The target is a DUF2513 domain-containing protein from Lactococcus. Its site is a set of strands with exposed aromatic and aliphatic side chains, bordered by loops and by helices that carry charged residues.

Target sequence: MKLNEDCVRAVLLDVEEKYKFGDFLNLKDFEEGNSSMFSEEEIEYTIIRLEEAGFIIATIQWINGAPWHISVGSLTWQGHEFLDNVRDTKIWRETKEVASKAGSVSLSMLATIASSVITKSLGLN

Starting nanobody: QLQLVESGGGLVQAGGSMRLSCAASRNIEDDTVGWHRQAPGKQRELVAKIEDDYTKYADSVKGRFTISRDNTKNTVYLQMNSLKVEDTAVYYCAAGSPWSTDIYWGQGTQVTVSS

Predicted structure:
């Protein structure tokens, strides 16, 4: 199962938009949001990896090695930084173009590329 | 802590109907709640679950089984119609809070479908 960077960005956008103190998001919130074009299984996989990577706060309940329920809280600091770098459509497109030259890149490398693309766009070294 | 108690199981003829109930010791409105079943010599499998307005069913029971809940009674139901011999199993209620990784299980209720 591959990590889809477009699904990563969509999930982070949905979390930012929909999260409120004292509440939680479930799969329905993503299926009705920016993530609606992705399958339930792809959304689940993305959330699990983003929680593991420290981009979001989430609780996963497992039965027989499959997710029973996923509760999503907020973005972490790292989740916010990543999303802010890739929110702009032109920056995101350029980040993906750079990443495609390497074939396959990690989520950590996407964050580094996005930061570099923004730095370049501002004329900074 | 959450306690779950299943009831409503028993013997039923193929083609018949049965309703299972799962009574919870606290409000479960925000929980993911559902039913799993285990036939002899098989792994426990998902039958149906409900979370908020979302329901999900195993392919083998779609169109025949309906999960519902009554939050005023802290109770979840499984309406089973057009029962088949293959539906014979112990049925377990499961629930989990969105704030915890813990999943709570009932003791199970036997459903036996005779040909």
């Amino acid at each position: 199962m591959k990590l889809n960077e477009d699904c990563v960005r969509a999930v982070l956008l949905d979390v930012e938009e929909k999260y409120k103190f004292g509440d939680f998001l479930n799969l329905k919130d993503f299926e009705e949001g920016n993530s609606s074009m992705f399958s339930e299984e792809e959304i689940e996989y993305t959330i699990i990896r983003l929680e593991e990577a420290g981009f979001i706060i989430a609780t996963i309940q497992w039965i027989n090695g499959a997710p029973w329920h996923i509760s999503v809280g907020s973005l972490t600091w790292q989740g916010h930084e990543f999303l802010d770098n890739v929110r702009d459509t032109k920056i995101w497109r350029e980040t993906k173009e750079v990443a495609s030259k390497a074939g396959s890149v990690s989520l950590s490398m996407l964050a580094t590329i996005a930061s570099s693309v923004i730095t370049k766009s501002l004329g900074l070294n | 802590q959450l306690q779950l108690v299943e009831s409503g199981g028993g013997l039923v003829q193929a083609g018949g109907s049965m309703r299972l109930s799962c009574a919870a010791s606290r409000n479960i409105e925000d929980d993911t709640v559902g039913w799993h079943r285990q036939a002899p010599g098989k792994q426990r499998e998902l039958v149906a679950k409900i979370e908020d307005d979302y329901t999900k069913y195993a392919d083998s029971v779609k169109g025949r089984f309906t999960i519902s809940r009554d939050n005023t009674k802290n109770t979840v139901y499984l309406q089973m119609n057009s029962l088949k011999v293959e539906d014979t199993a112990v049925y377990y209620c499961a629930a989990g809070s969105p704030w915890s990784t813990d999943i709570y299980w009932g003791q199970g209720t036997q459903v036996t479908v005779s040909s």

Numbering runs sequentially along each chain, without an antibody scheme. All structures and binding outcomes here are predicted, and none is measured.

At the start, binder T32, H36, L46, K49, A94 and I103 surround target W68. The backbone of CDR3 hydrogen-bonds to target Q61 and S71, while CDR2 reaches target E40. Each variant is made from the running best, initially this design, and compared with it.

## Y54S and G96A

In CDR2, Y54 hydrogen-bonds to target E40; in CDR3, G96 grazes target Q61 and W68. Would I regret ordering Y54S with G96A?

Not really; predicted binding is about unchanged, and the running best stands. S54 has no steady contact, while A96 rests against target W68 and H69. A loss and a gain may cancel, or both may be minor.

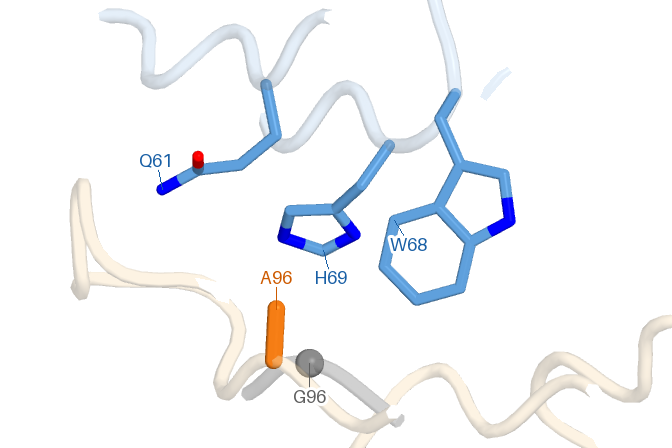
G96A near target Q61, W68 and H69, with the old side chain gray, the new one orange and target residues blue. Throughout, dashed lines are the polar contacts of just the one model drawn; the description keeps to bonds found in a majority of the models.

## D102L

D102 in CDR3 makes a backbone hydrogen bond to target Q61. Would D102L be expected to raise or lower binding?

Neither, most likely, and it is not carried forward. Leucine only brushes target Q61, so that bond appears dispensable.

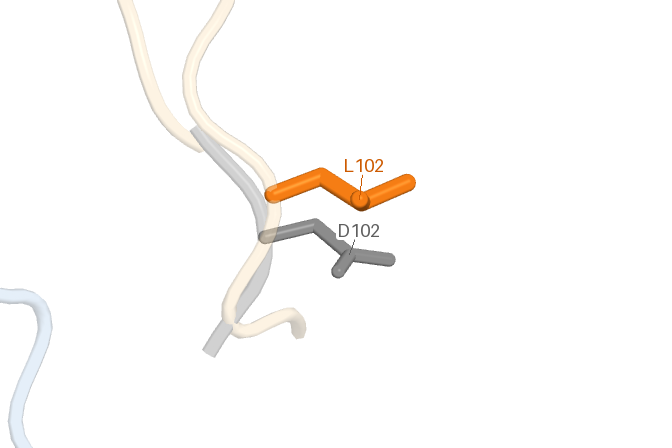
D102L, with no target residue close enough to draw.

## T32F and T101W

T32 in CDR1 lies against target W68 and H69, hydrogen-bonding to the latter; T101 in CDR3 touches target T59. T32F with T101W: keep or toss?

Either; predicted binding is similar, so the running best stays. F32 contacts target Q61, W68 and H69, and W101 covers target T59 and I60. Hydrogen bonds elsewhere to target E40, Q61 and S71 disappear, perhaps offsetting the added packing.

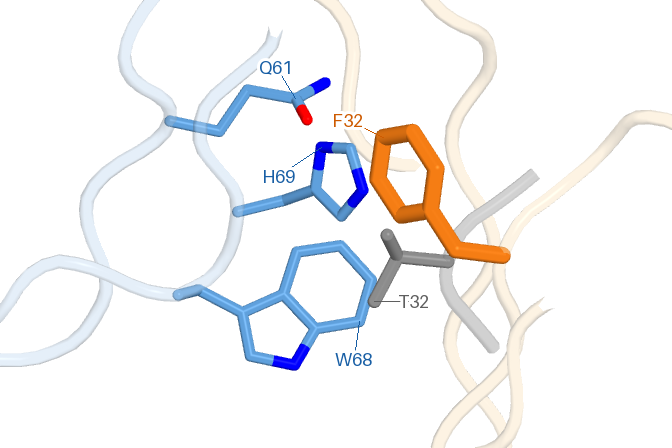
T32F with target Q61, W68 and H69.

## D52K

D52 in CDR2 has no steady target contact. Is D52K deleterious to binding?

No; it is predicted to be advantageous and joins the running best. Lysine forms a salt bridge with target D23, leans on target F24 and hydrogen-bonds to its backbone. A long, positive side chain plausibly suits this acidic neighbor better than a short, negative one.

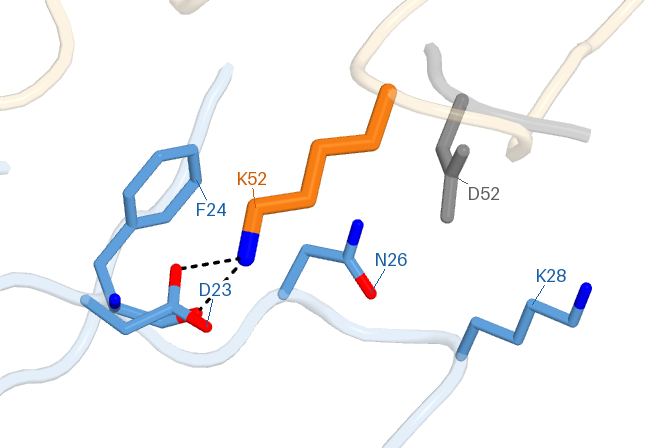
D52K with target D23, F24, N26 and K28.

## K49S and P98Q

K49 in CDR2 lies along target W68 and hydrogen-bonds to its backbone. P98 in CDR3 touches target F24 and makes backbone hydrogen bonds to target T59 and S71. Would I regret ordering K49S with P98Q?

Probably; predicted binding gets far worse, and both are dropped. The complex cannot be modelled with confidence, so the new contacts are unknown. Shortening the lysine, losing the proline's rigidity or both could be responsible.

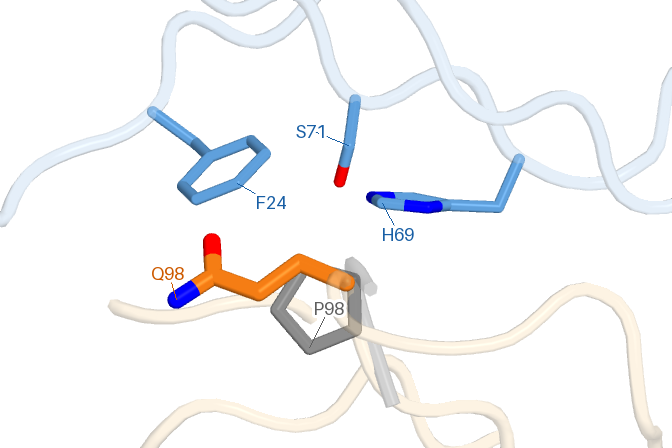
P98Q with target F24, H69 and S71.

## A94V

A94, at the base of CDR3, sits against target W68. Should A94V raise or lower binding?

Neither; computed binding is about the same, and alanine stays. Valine still meets target W68, although binder H36 loses a hydrogen bond to that residue. There seems to be room for slightly more bulk, but no reward.

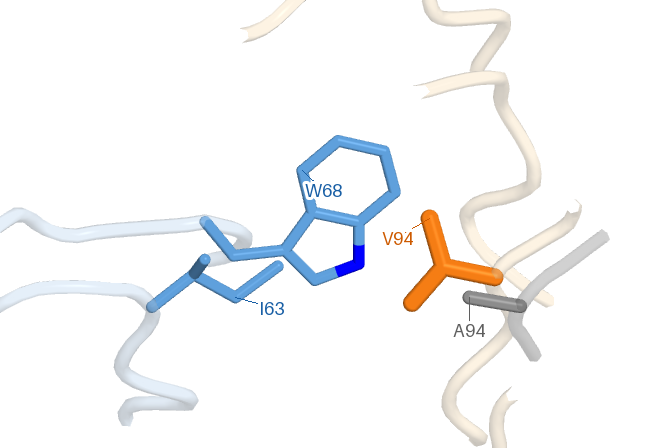
A94V with target I63 and W68.

## A94P and P98A

Binder A94 touches target W68, while P98 contacts target F24, T59 and S71. A94P with P98A: keep or toss?

Toss; predicted binding worsens. P94 touches target I63 and W68, and A98 keeps target F24 but lacks the backbone bonds to T59 and S71. Moving a proline may reshape CDR3, though neither edit can be blamed alone.

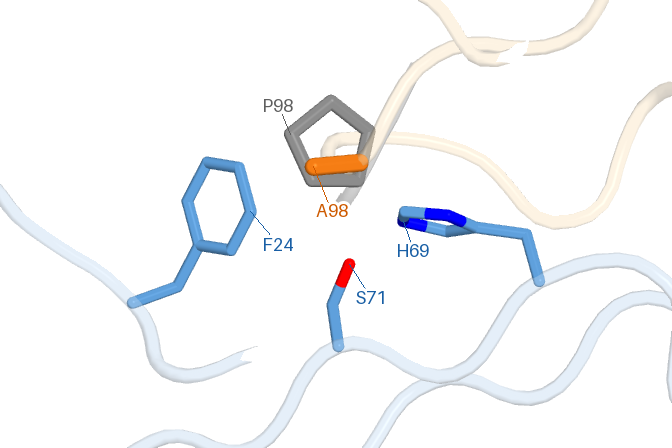
P98A with target F24, H69 and S71.

## S97A

S97 in CDR3 makes a backbone hydrogen bond to target Q61. Is S97A deleterious?

No; it improves predicted binding and is carried forward. A97 keeps that bond, while binder W99 gains contact with target I57 and A58 and takes over from P98 in bonding to target S71. Removing the hydroxyl may let the loop settle better against the strands.

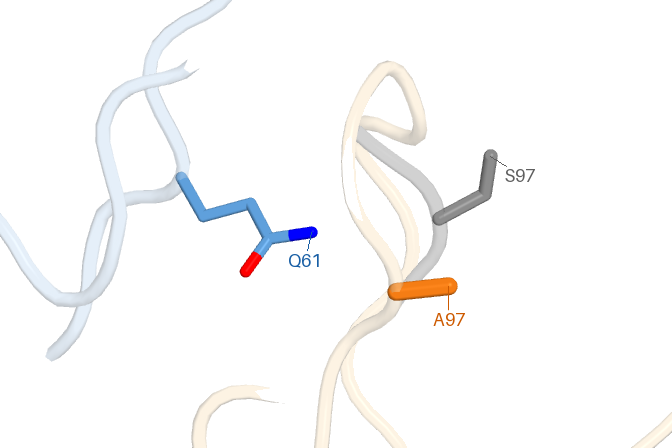
S97A with target Q61.

## G34I

G34 in CDR1 makes only glancing contact with target W68. Is G34I something I'd regret ordering?

Probably; predicted binding is far worse, so glycine stays. Isoleucine presses against target W68, but binder K49 loses its packing there, R44 its backbone bond to target N64, and W99 its contact with target I57. The branched side chain likely crowds the space that the target's tryptophan needs.

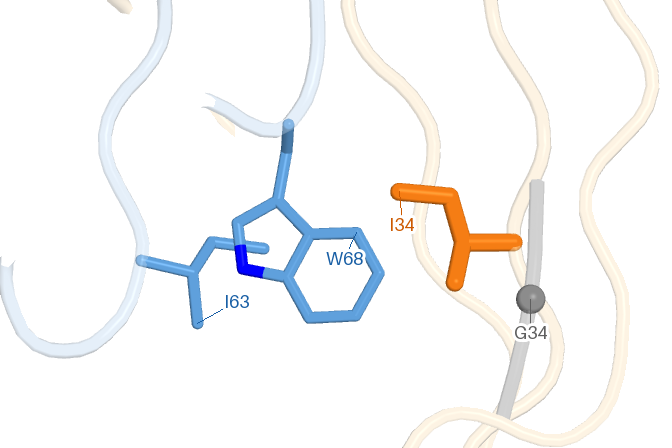
G34I with target I63 and W68.

## G96A

Binder G96 lightly touches target Q61 and W68. Would G96A alone raise or lower binding relative to the running best?

Lower it, the prediction says, and it is dropped. A96 gains packing against target W68, but A97 and W99 lose their backbone bonds to target Q61 and S71. The edit is neutral alongside Y54S in the starting design, so its cost seems to depend on context, perhaps on how the loop sits with A97.

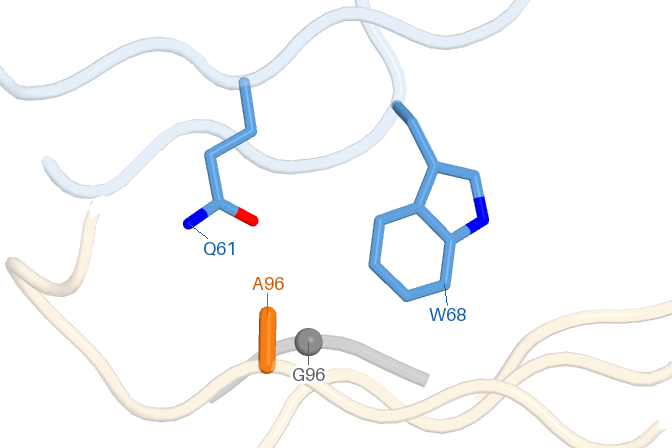
G96A with target Q61 and W68.

## T101S

T101 in CDR3 now only skims target T59, I60 and Q61. T101S: keep or toss?

Toss; modelled binding worsens. Serine still skims target T59 and Q61, and so small a change in contacts does not explain the result.

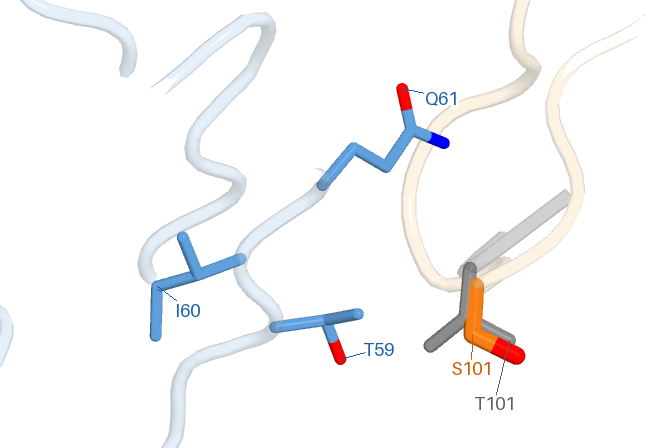
T101S with target T59, I60 and Q61.

## Y54R

Y54 in CDR2 hydrogen-bonds to target E40. Is Y54R deleterious to binding?

No; it is predicted to help and enters the running best. Arginine forms salt bridges with target E31 and E40 and lies along target L27 and K28. Its reach and positive charge probably suit these helical glutamates better than a neutral hydroxyl does.

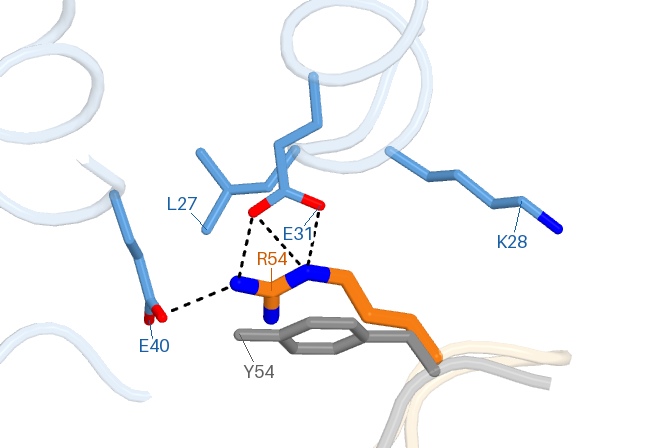
Y54R with target L27, K28, E31 and E40.

## D30F

D30 in CDR1 scarcely reaches target H69. Would I regret ordering D30F?

Not really; predicted binding holds level, and the running best is unchanged. Phenylalanine also just grazes target H69, apparently finding little to bury against. Binder D53 loses a salt bridge to target K28 at no evident cost.

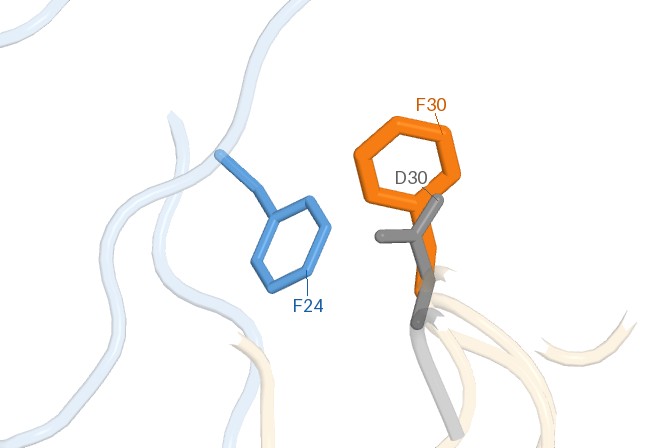
D30F with target F24.

## P98G

P98 in CDR3 now rests against target F24 and H69. Would P98G be expected to raise or lower binding?

Lower it, most likely, so proline stays. Glycine makes a backbone bond to target S71, but the ring's packing is gone and binder W99 loses its own bond to that serine. Proline probably supplies both nonpolar surface and loop stiffness.

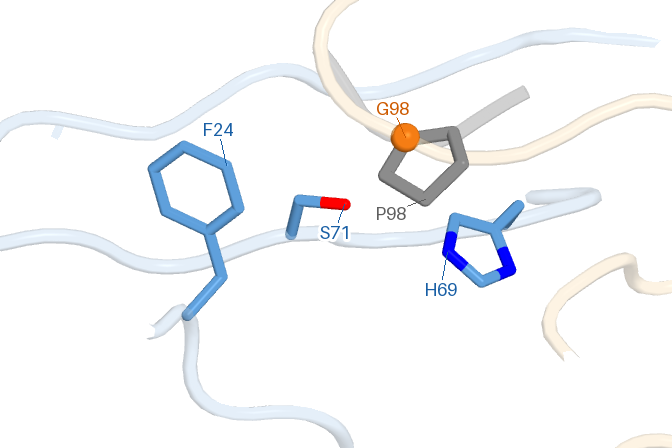
P98G with target F24, H69 and S71.

## R54S and A97S

Binder R54 pairs with target E31 and E40 and touches L27 and K28; binder A97 bonds through its backbone to target Q61. R54S with A97S: keep or toss?

Toss; predicted binding falls. S54 merely brushes target K28, while S97 retains the backbone bond. Each edit removes an earlier favorable residue, so the lost salt bridges may be only part of the cause.

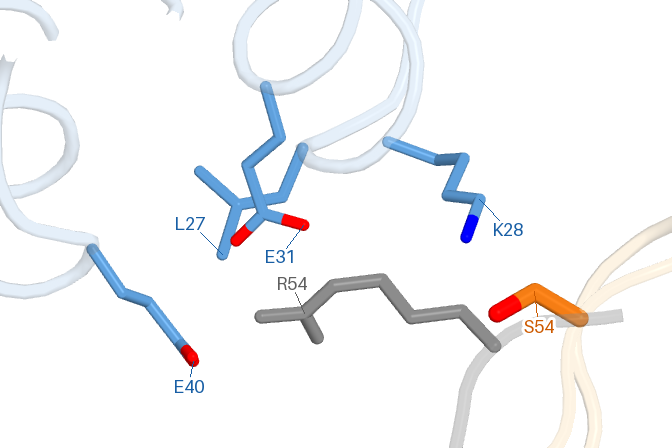
R54S with target L27, K28, E31 and E40.

## E51W

E51 in CDR2 has only faint contact with target N26, L27 and H69. Is E51W deleterious?

No, it is predicted to be neutral, and it is not adopted. Tryptophan lies against target F24, N26 and H69, while binder D53 loses packing with target K28. The large ring seems to fit without net benefit.

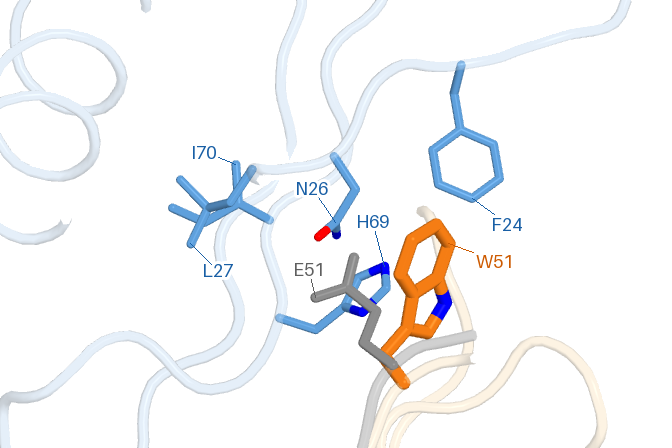
E51W with target F24, N26, L27, H69 and I70.

## T32R and R54K

Binder T32 touches and hydrogen-bonds to target W68 and H69, and binder R54 bridges target E31 and E40. Would I regret ordering T32R with R54K?

Probably; predicted binding is far worse, and the pair is discarded. R32 still engages target W68 and H69, while K54 pairs with target E31 but not E40. Binder K49 loses packing against target W68, and A97 its bond to target Q61. Disturbance around the tryptophan and the missing salt bridge are both plausible causes.

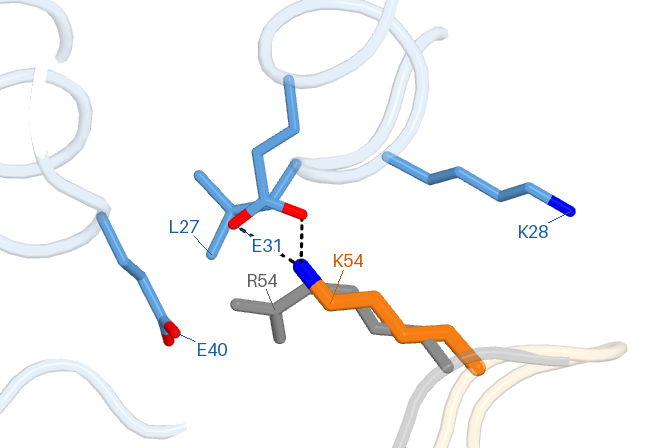
R54K with target L27, K28, E31 and E40.

## A94W

The methyl group of binder A94 meets target W68. Should A94W raise or lower binding?

Lower it greatly, by prediction, so it is rejected. No reliable arrangement of the complex emerges. Since valine is tolerated here, tryptophan probably exceeds the available space.

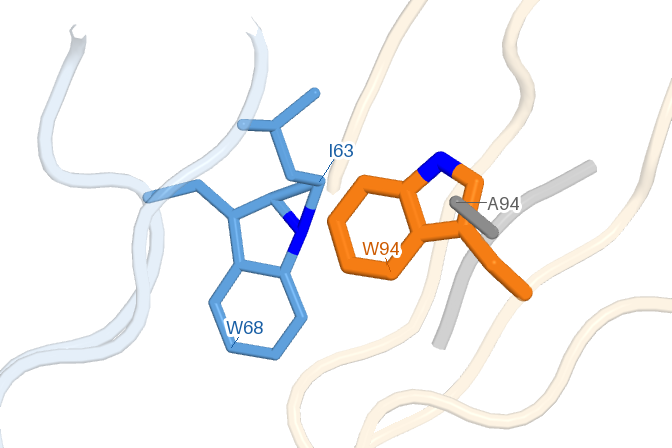
A94W with target I63 and W68.

## D30F and D53W

D30 in CDR1 grazes target H69, and D53 in CDR2 lies against target K28 in a salt bridge. D30F with D53W: keep or toss?

Keep; predicted binding improves, making this the running best. F30 has no steady contact, while W53 rests on target N26 and K28. D30F alone is neutral on the same background, which points to D53W. Its broad ring may more than repay the loss of that salt bridge and of the one between binder R54 and target E31.

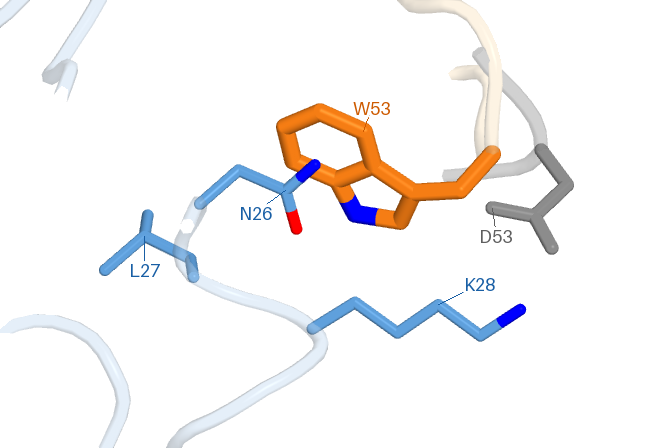
D53W with target N26, L27 and K28.

## What the predictions favor

The overall best carries D30F, D52K, D53W, Y54R and S97A. It is predicted to bind far better than the start, with a confidently modelled interface.

Final sequence: QLQLVESGGGLVQAGGSMRLSCAASRNIEFDTVGWHRQAPGKQRELVAKIEKWRTKYADSVKGRFTISRDNTKNTVYLQMNSLKVEDTAVYYCAAGAPWSTDIYWGQGTQVTVSS

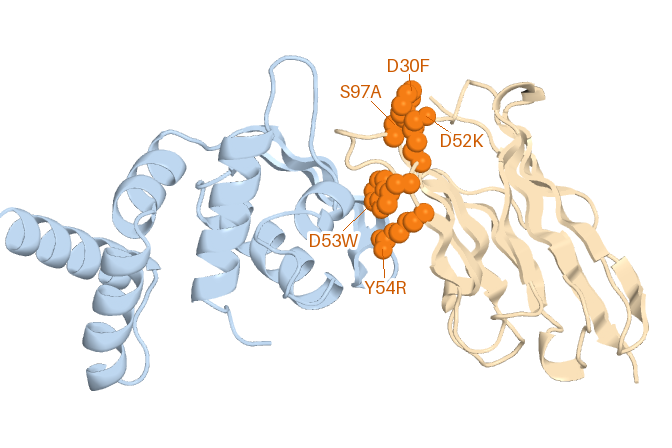
The final complex, with the target pale blue, the binder pale orange and side chains that differ from the start as orange spheres.

The predictions favor a snug cradle for target W68 and I63, built from binder T32, H36, L46, K49, I103 and W105. Nearby positions do best small: glycine at 34 and 96, and alanine or valine at 94.

In CDR3, they favor alanine at 97, proline at 98 against target F24, and threonine over serine at 101. Binder W99 spreads across the target strands, and backbone hydrogen bonds hold the loop to target Q61 and S71.

In CDR2, they favor long, positive side chains, with R54 and K56 pairing with target E40, and an aromatic ring at 53 over target N26 and K28. Lysine is preferred to aspartate at 52, although its salt bridge to target D23 does not persist in the final model.

The main things to avoid are bulky residues at binder positions 34 and 94, replacement of P98, and combinations that shorten K49 or R54. Extra hydrophobic bulk at positions 30, 51 or 102 alone brings no predicted gain.